A minibinder against a DUF2284 domain-containing protein from Bacteroidales

The target sequence is: MSQNLTYTTERLTADISAKDYIERFRNVDYFVELCRKCGNYGKRYGCPPFDKEQLDIINRYQNVWIMGVKVVPNNPMLPLSAANDLMSPVTCEMNEELLEKERILGGYAFGFVGKCPYCGGATCLRIKGKPCMHPDKVRPSLEAFGFDMSKTAKELLGLEIKWSDGVHIPEYLTLVCGIFH

The starting binder, 92 residues long, is: GFDFEEFKKDLEKMSLSELQTYMSMIFGNQAELDMFLNGPNEDAAGPQEGLLSPEARAELRAMRAELNDLNDDEKEERFREILKFYAYQVYN

The predicted pose of the binder on its target:
């Protein structure tokens, strides 16, 4: 039987110059070395390593629009095991909104960390050396480009990360993304 | 191979925000991380969690208990402990 997986969202946004965001929030020296140890390194098109053209994307724009999404389940007693089912449709909806905003702004979006929602959950074609089937929709996360997302959320959006009590979904869940434009 | 001693040195240099971001990169988004550290459903483990015994997962869950109640200094120490334990279980 379906669980009651309804929720509300609050969007928090901030604008920052691309120069300031890169200088203050990017820590490539730490994150590049640590990314090599990540299980997704080289295995997903939204994950490192990136070629030179991809890495240069952040240098083409003057502005960054940061968006955080605070996801509040309507049922505060949802078990922690329901978190993935709760968040999967939220992430899909937010990715579509992000790509539409990208089109409007004329920029390049950086999406959410996590499993790629395209290809039906199948193994990413990158592992097989084949081109991505959805190159128009797949976007890296800001973390994948070395941005400190906990710092971004706290300093630009005033949003603290909350953790489960071990039994129930936390008071709210947090998603953070952005668009260079 | 994985250099555990270098990894521990790297963790000592990280601020709280860097530690939290690194956790997201290893374990996925916040929801996936919460499920990995706290979830009772062992079958829903991500790729990295597939290398952990049920006993190791229970220990990780205990280490992160009441994270929201910790101050920043306590969170820093707890995240370092979690990451070191995870790395030891997976890579050593």
């Amino acid at each position: 039987m379906s669980q009651n997986l309804t929720y509300t969202t609050e969007r928090l946004t901030a604008d920052i110059s691309a120069k300031d965001y890169i200088e203050r929030f990017r820590n490539v020296d730490y994150f590049v070395e640590l990314c090599r140890k990540c299980g997704n390194y080289g295995k997903r098109y939204g994950c490192p390593p990136f070629d030179k053209e991809q890495l240069d994307i952040i240098n083409r724009y003057q502005n960054v629009w940061i968006m955080g999404v605070k996801v509040v389940p309507n049922n505060p007693m949802l078990p922690l095991s329901a978190a993935n089912d709760l968040m999967s449709p939220v992430t899909c909806e937010m990715n579509e909104e992000l790509l539409e905003k990208e089109r409007i702004l004329g920029g390049y979006a950086f999406g959410f960390v996590g499993k790629c929602p395209y290809c039906g959950g199948a193994t990413c074609l990158r592992i097989k050396g084949k081109p991505c089937m959805h190159p128009d929709k797949v976007r890296p996360s800001l973390e994948a480009f070395g941005f400190d997302m906990s710092k971004t959320a706290k300093e630009l959006l005033g949003l603290e990360i909350k953790w489960s009590d071990g039994v129930h979904i936390p008071e709210y869940l947090t998603l953070v993304c952005g668009i260079f434009h | 191979g994985f250099d555990f001693e270098e990894f521990k040195k790297d963790l000592e240099k990280m601020s709280l925000s860097e530690l939290q971001t690194y956790m997201s990169m290893i374990f996925g988004n916040q929801a996936e991380l919460d499920m990995f550290l706290n979830g009772p459903n062992e079958d829903a483990a991500g790729p990295q969690e597939g290398l952990l015994s049920p006993e190791a997962r229970a220990e990780l869950r205990a280490m992160r208990a009441e994270l929201n109640d910790l101050n920043d200094d306590e969170k820093e120490e707890r995240f370092r402990e979690i990451l070191k334990f995870y790395a030891y279980q997976v890579y050593n």

At the site, the binder's second helix lies against target Phe31, Leu34 and Asp148 to Lys151. Its third helix reaches target Leu80, Asn84 and Met87, and side chains from its third, fourth and fifth helices gather around target Trp163, in a loop. All structures and binding outcomes here are computer predictions, not measurements. Each step makes one or more swaps in the working design, the best binder so far.

The first step combines p.Met25Lys, p.Asp34Met, p.Gly39Ala and p.Phe79Tyr. Binder Met25 rests against target Phe31, Cys35 and Glu143, Asp34 meets target Leu80 and hydrogen-bonds to the Ser164 backbone, Phe79 lies against target Trp163, and Gly39 has no regular partner. The predicted effect on binding is negative. The variant cannot be placed reliably. Putting lysine's charge beside an aromatic ring and a cysteine may be costly, but no swap is isolated.

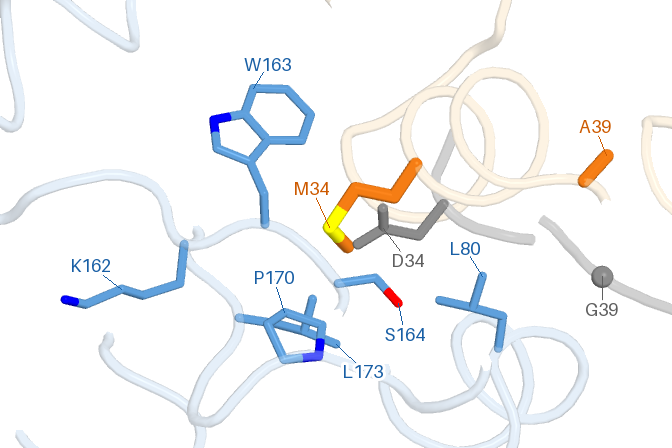
The p.Asp34Met and p.Gly39Ala swaps near target Leu80, Trp163 and Ser164, with old side chains gray, new ones orange and target residues blue. The close-ups each come from a single predicted structure, whose polar contacts are dashed; the text goes by what most predictions agree on, which may be fewer bonds.

The next step makes p.Met25Phe, p.Asn29Met, p.Glu32Gln and p.Asn68Gln. Besides Met25, this replaces binder Asn29 and Glu32, which graze target Val113 to Lys115, and Asn68, which lies along target Lys162 and Trp163 and hydrogen-bonds to the latter's backbone. Predicted engagement with the target fades. Without a dependable pose, one can only suspect that a rigid ring fits position 25 poorly, or that glutamine overshoots asparagine's hydrogen bond.

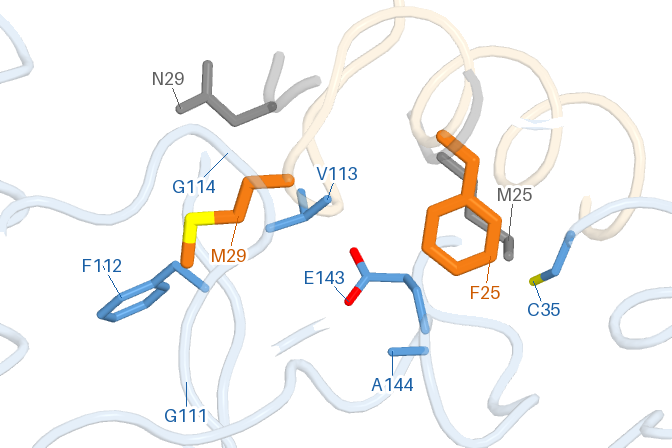
The p.Met25Phe and p.Asn29Met swaps, overlaid on the earlier pose near target Cys35, Val113 and Glu143.

In p.Leu33Asn with p.Asp72Glu, the binder's old leucine leans on target Trp163 and its aspartate has no lasting contact. The calculation suggests essentially unchanged binding, and the working design stands. Asn33 only brushes the tryptophan and binder Gln30 leaves target Leu173, while the longer Glu72 forms a salt bridge with target Lys154. Gain and loss may cancel, or both may matter little.

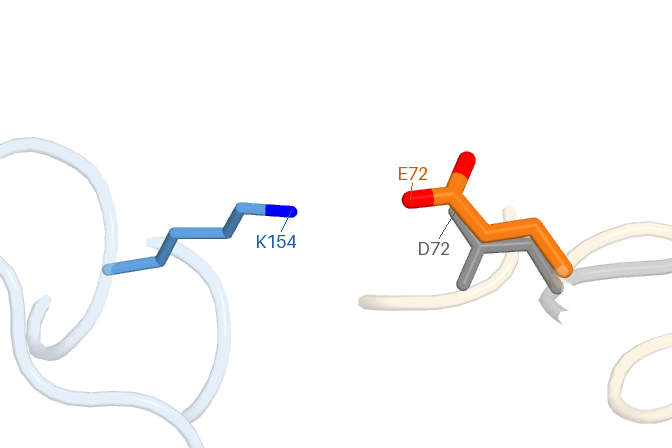
The p.Asp72Glu swap with target Lys154.

The pair p.Asp10Glu and p.Leu67Ala alters a residue that skims target Leu34 and Lys37 and another that presses on target Trp163. Carrying both, the binder is predicted to bind worse than the working design. No convincing pose emerges. Alanine plausibly leaves a gap beside the tryptophan, although the glutamate could contribute.

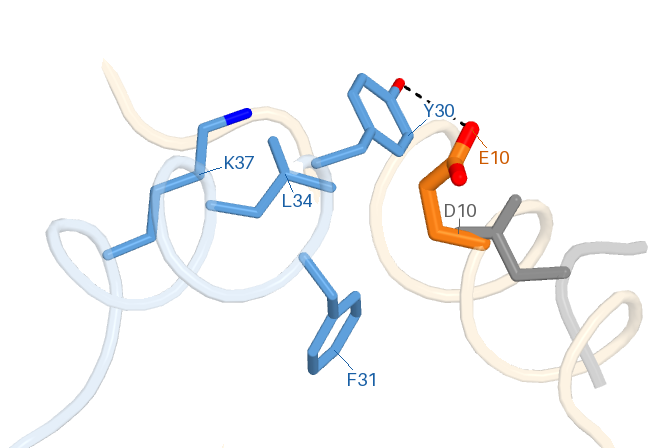
The p.Asp10Glu swap near target Tyr30, Phe31, Leu34 and Lys37.

Made alone, p.Leu67Val shortens that same neighbor of target Trp163. The change seems to do little to predicted binding and is not kept. Val67 is at the limit of contact with the ring, and binder Lys75 gains a salt bridge to target Glu160. A smaller branched hydrophobe is apparently tolerated here.

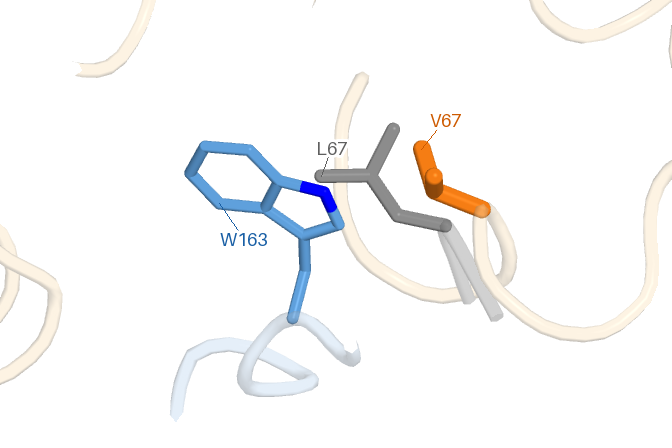
The p.Leu67Val swap beside target Trp163.

Another single swap, p.Phe79Trp, enlarges the binder ring lying against target Trp163. It weakens predicted binding. The complex is no longer modelled with confidence, perhaps because the larger indole crowds the binder side chains around the target's tryptophan.

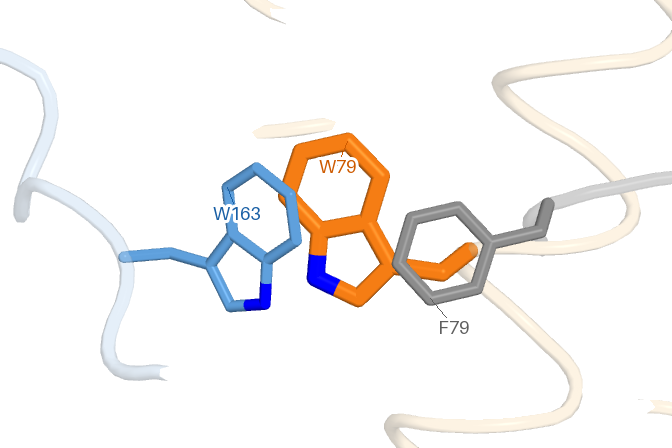
The p.Phe79Trp swap, overlaid on the earlier pose beside target Trp163.

The swap p.Phe7Tyr adds a hydroxyl to a first-helix ring that just reaches target Lys37. Its predicted effect on binding is positive, and the variant becomes the working design. Tyr7 has no consistent target partner, and binder Met35 loses its hold on target Asn84, so the contacts do not explain the gain.

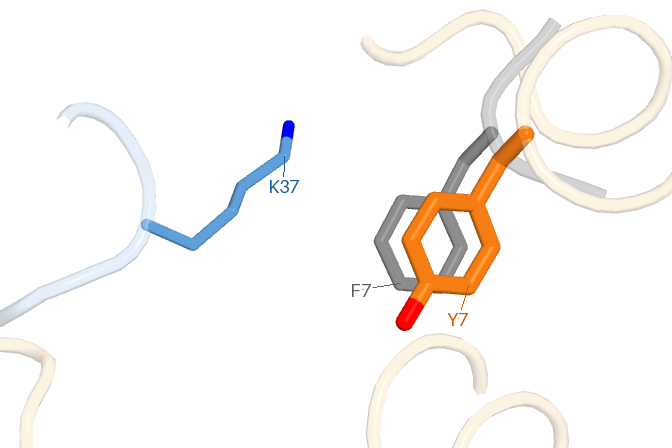
The p.Phe7Tyr swap near target Lys37.

Next come p.Phe2Tyr, p.Glu42Ile, p.Asp43Asn and p.Arg61Asn. Binder Phe2 rests on target Lys37, Arg61 lies against target Gly166 and hydrogen-bonds to its backbone, and the two loop acids make no regular contact. Predicted engagement fades sharply. The pose is too uncertain to interpret, though asparagine probably lacks arginine's reach to the target loop.

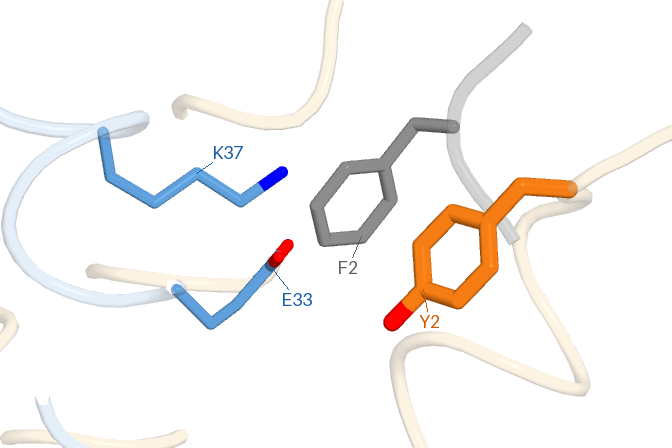
The p.Phe2Tyr swap, overlaid on the earlier pose near target Glu33 and Lys37.

The following step returns to p.Phe79Trp, now alongside Tyr7, again replacing the phenyl ring at target Trp163. The calculation suggests poorer binding. Once more there is no trustworthy pose, and the same result in two backgrounds supports the inference that tryptophan is too bulky here.

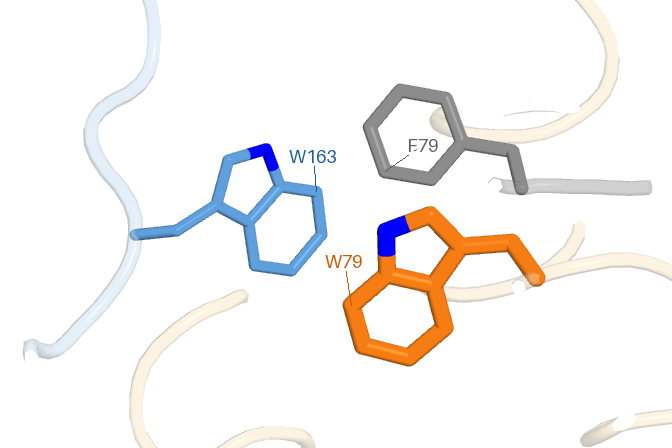
The p.Phe79Trp swap beside target Trp163.

Another step groups p.Glu18Ile, p.Tyr22Ser, p.Arg64Gln and p.Asn68Asp. Binder Glu18 hydrogen-bonds to target Asn27 and lies against Tyr30 and Phe31, and Tyr22 covers target Leu34. Arg64 grazes target Ser164 and Asp165, while Asn68 holds the target Trp163 backbone. Carrying these swaps, the binder is expected to bind far worse. No reliable pose remains, but isoleucine cannot make a side-chain hydrogen bond, serine offers little nonpolar surface, and aspartate lacks asparagine's donor group. Any of these could matter.

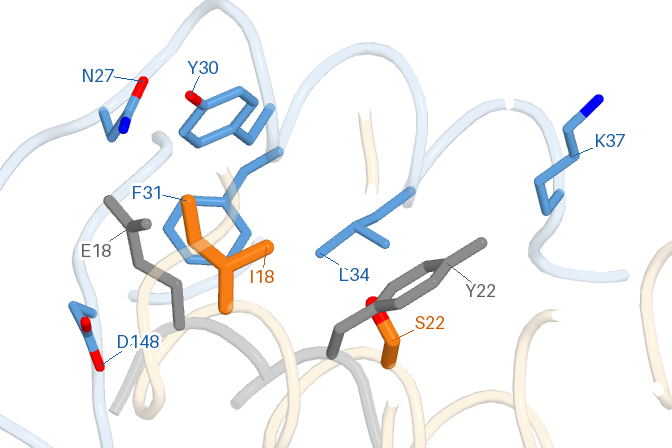
The p.Glu18Ile and p.Tyr22Ser swaps, overlaid on the earlier pose near target Asn27, Phe31 and Leu34.

The swaps p.Pro47Met and p.Arg64Met replace a loop proline with no settled target contact and the arginine skirting target Ser164 and Asp165. The change seems to help predicted binding greatly, and both enter the working design. Met64 settles against target Ser164, while Met47 finds no steady partner. Binder Gln20 and Gln30 gain contacts with target Trp163 and Asn29 hydrogen-bonds to the target Val113 backbone, although Arg61 loses its hydrogen bond. An uncharged, flexible side chain at 64 may let the target loop seat better, but removing the proline could also contribute.

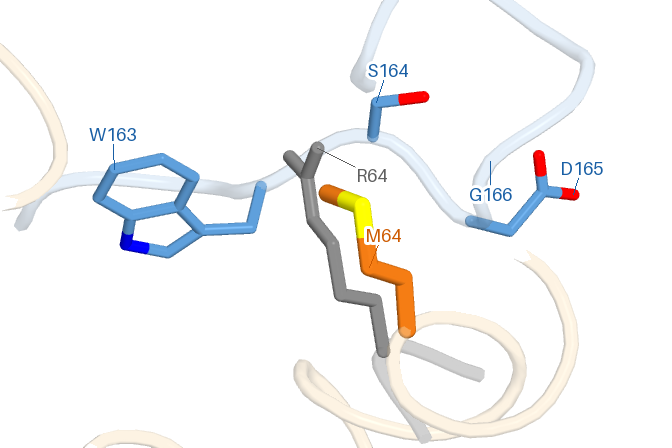
The p.Arg64Met swap beside target Trp163 to Gly166.

With p.Ser24Asn and p.Pro40Ala, the old serine lightly touches target Val113 and Trp163, and the proline has no regular partner. The pair leaves predicted binding about the same and is set aside. Binder Asn24 and Thr21 now meet target Met149, but Glu32 and Met64 slip off target Gly114 and Ser164, which may amount to an even trade.

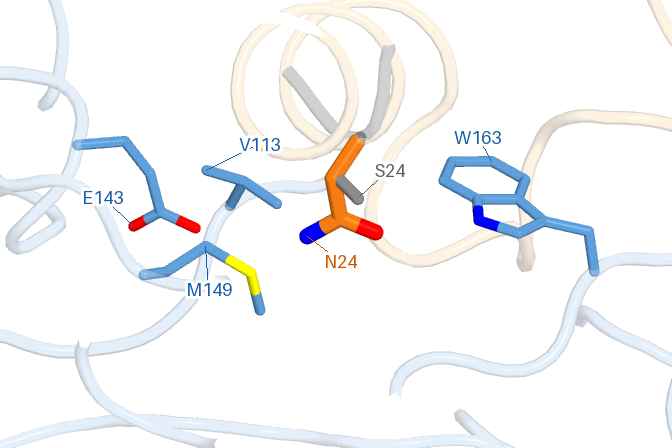
The p.Ser24Asn swap among target Val113, Glu143, Met149 and Trp163.

The next set is p.Ser17Phe, p.Asp34Ile, p.Ala44Glu and p.Phe79Met. Binder Ser17 hydrogen-bonds to target Asp148 beside Ser150 and Lys151, Asp34 lies on target Leu80 and Ser81, Phe79 meets target Trp163, and Ala44 has no steady contact. The predicted effect is strongly negative. Yet Phe17 extends to target Lys154, Ile34 reaches target Ala83 and Pro170, Glu44 pairs with target Lys115, and Met79 still touches the tryptophan. The added contacts may not repay the hydrogen bonds to target Asp148 lost by both Ser17 and the binder's Glu18 backbone.

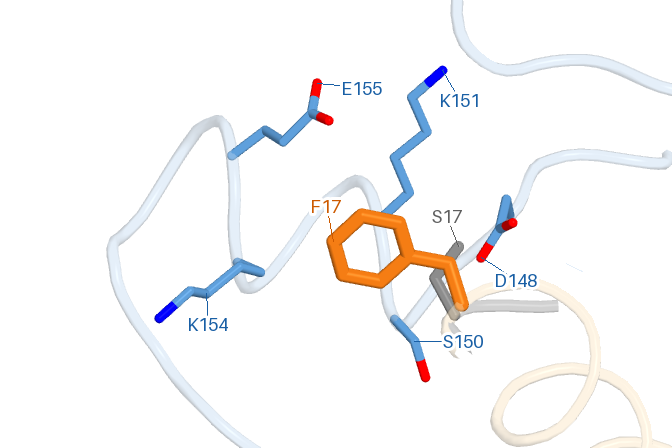
The p.Ser17Phe swap near target Asp148, Ser150, Lys151 and Lys154.

Together, p.Arg61Asn and p.Asn68Leu replace the binder's contact with target Gly166 and its hydrogen bond to the target Trp163 backbone. Predicted engagement falls steeply. Asn61 hardly reaches the loop, and Leu68, unable to form that bond, lies against target Asp165 instead. Binder Gln30, Leu37 and Met64 also lose contacts with this loop, suggesting a wider loosening that either swap could cause.

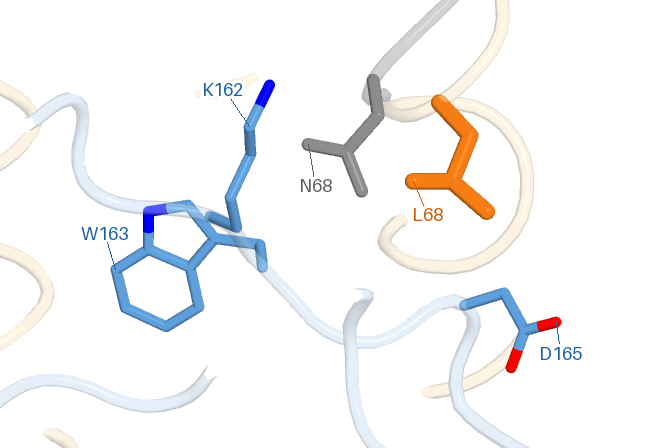
The p.Asn68Leu swap near target Lys162, Trp163 and Asp165.

Another step brings p.Tyr22Phe, p.Asp34Ser, p.Asn38Ala and p.Pro54Glu. Binder Tyr22 covers target Leu34 and hydrogen-bonds to its backbone, Asp34 lies on target Leu80 and Ser81, and Asn38 and Pro54 have no lasting partners. The calculation suggests better binding, and all four join the working design. Phe22 still covers target Leu34, so the hydroxyl appears dispensable. Ser34 keeps contact with target Leu80, Ala38 gains both Leu80 and Ser81, and Glu54 makes no steady contact. Smaller, uncharged side chains may let the third helix sit closer, though the credit belongs to the group.

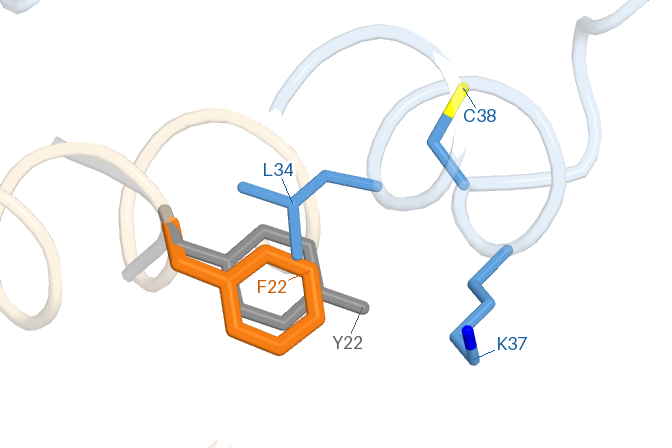
The p.Tyr22Phe swap near target Leu34, Lys37 and Cys38.

The swaps p.Met14Val, p.Glu32Ile, p.Met47Leu and p.Ala65Arg follow. Binder Met14 lies on target Tyr30 and Leu34, while Glu32 meets target Gly114 and hydrogen-bonds to the Lys115 backbone. Met47 and Ala65 graze target Cys38 and Asp165, respectively. With these swaps, the binder is predicted to bind far worse. Val14 keeps both partners, Leu47 has none, and Arg65 remains marginal. Ile32 still meets target Gly114 but loses the hydrogen bond, and binder Asn29 releases target Val113. Losing these polar links to one loop is a plausible cause.

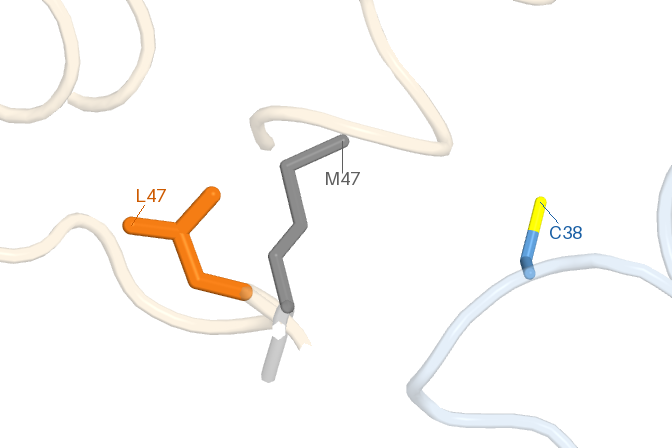
The p.Met47Leu swap near target Cys38.

The best design overall carries p.Phe7Tyr, p.Tyr22Phe, p.Asp34Ser, p.Asn38Ala, p.Pro47Met, p.Pro54Glu and p.Arg64Met. Its interface is modelled confidently, and it is predicted to bind far better than the starting binder.

Its sequence is: GFDFEEYKKDLEKMSLSELQTFMSMIFGNQAELSMFLAGPNEDAAGMQEGLLSEEARAELRAMMAELNDLNDDEKEERFREILKFYAYQVYN

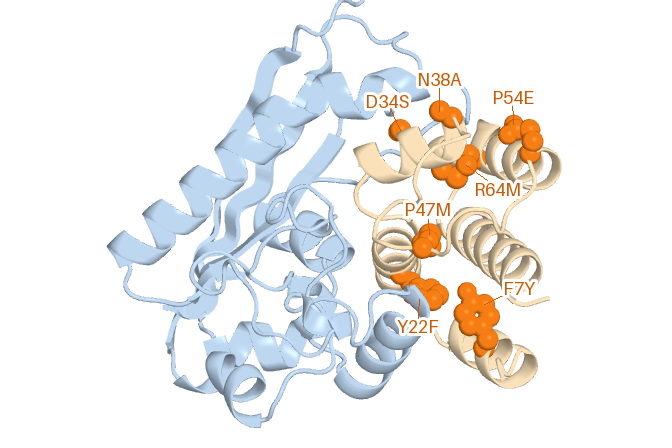
The whole final complex, with the target pale blue, the binder pale orange and side chains that differ from the start as orange spheres.

The predictions favor a nonpolar collar around target Trp163, formed by binder Met23, Leu33, Met64, Leu67 and Phe79. Valine is tolerated at 67, but tryptophan at 79 is best avoided. The other preferences rest on grouped swaps and modelled contacts, so they are less certain. Binder Met14, Phe22 and Met25 supply hydrophobic cover for target Tyr30, Phe31, Leu34 and Cys35, while small side chains at 34 and 38 suit target Leu80.

Around these patches, the predictions favor well-placed polar groups: binder Ser17 and Thr21 at target Asp148, Glu18 at target Asn27, and Asn29, Glu32 and Asn68 at the target backbone of Val113, Lys115 and Trp163. The long Arg61 is also worth keeping against target Gly166. Avoid exchanging the hydrogen-bonding residues for hydrophobes, and do not count on an added salt bridge to improve predicted binding.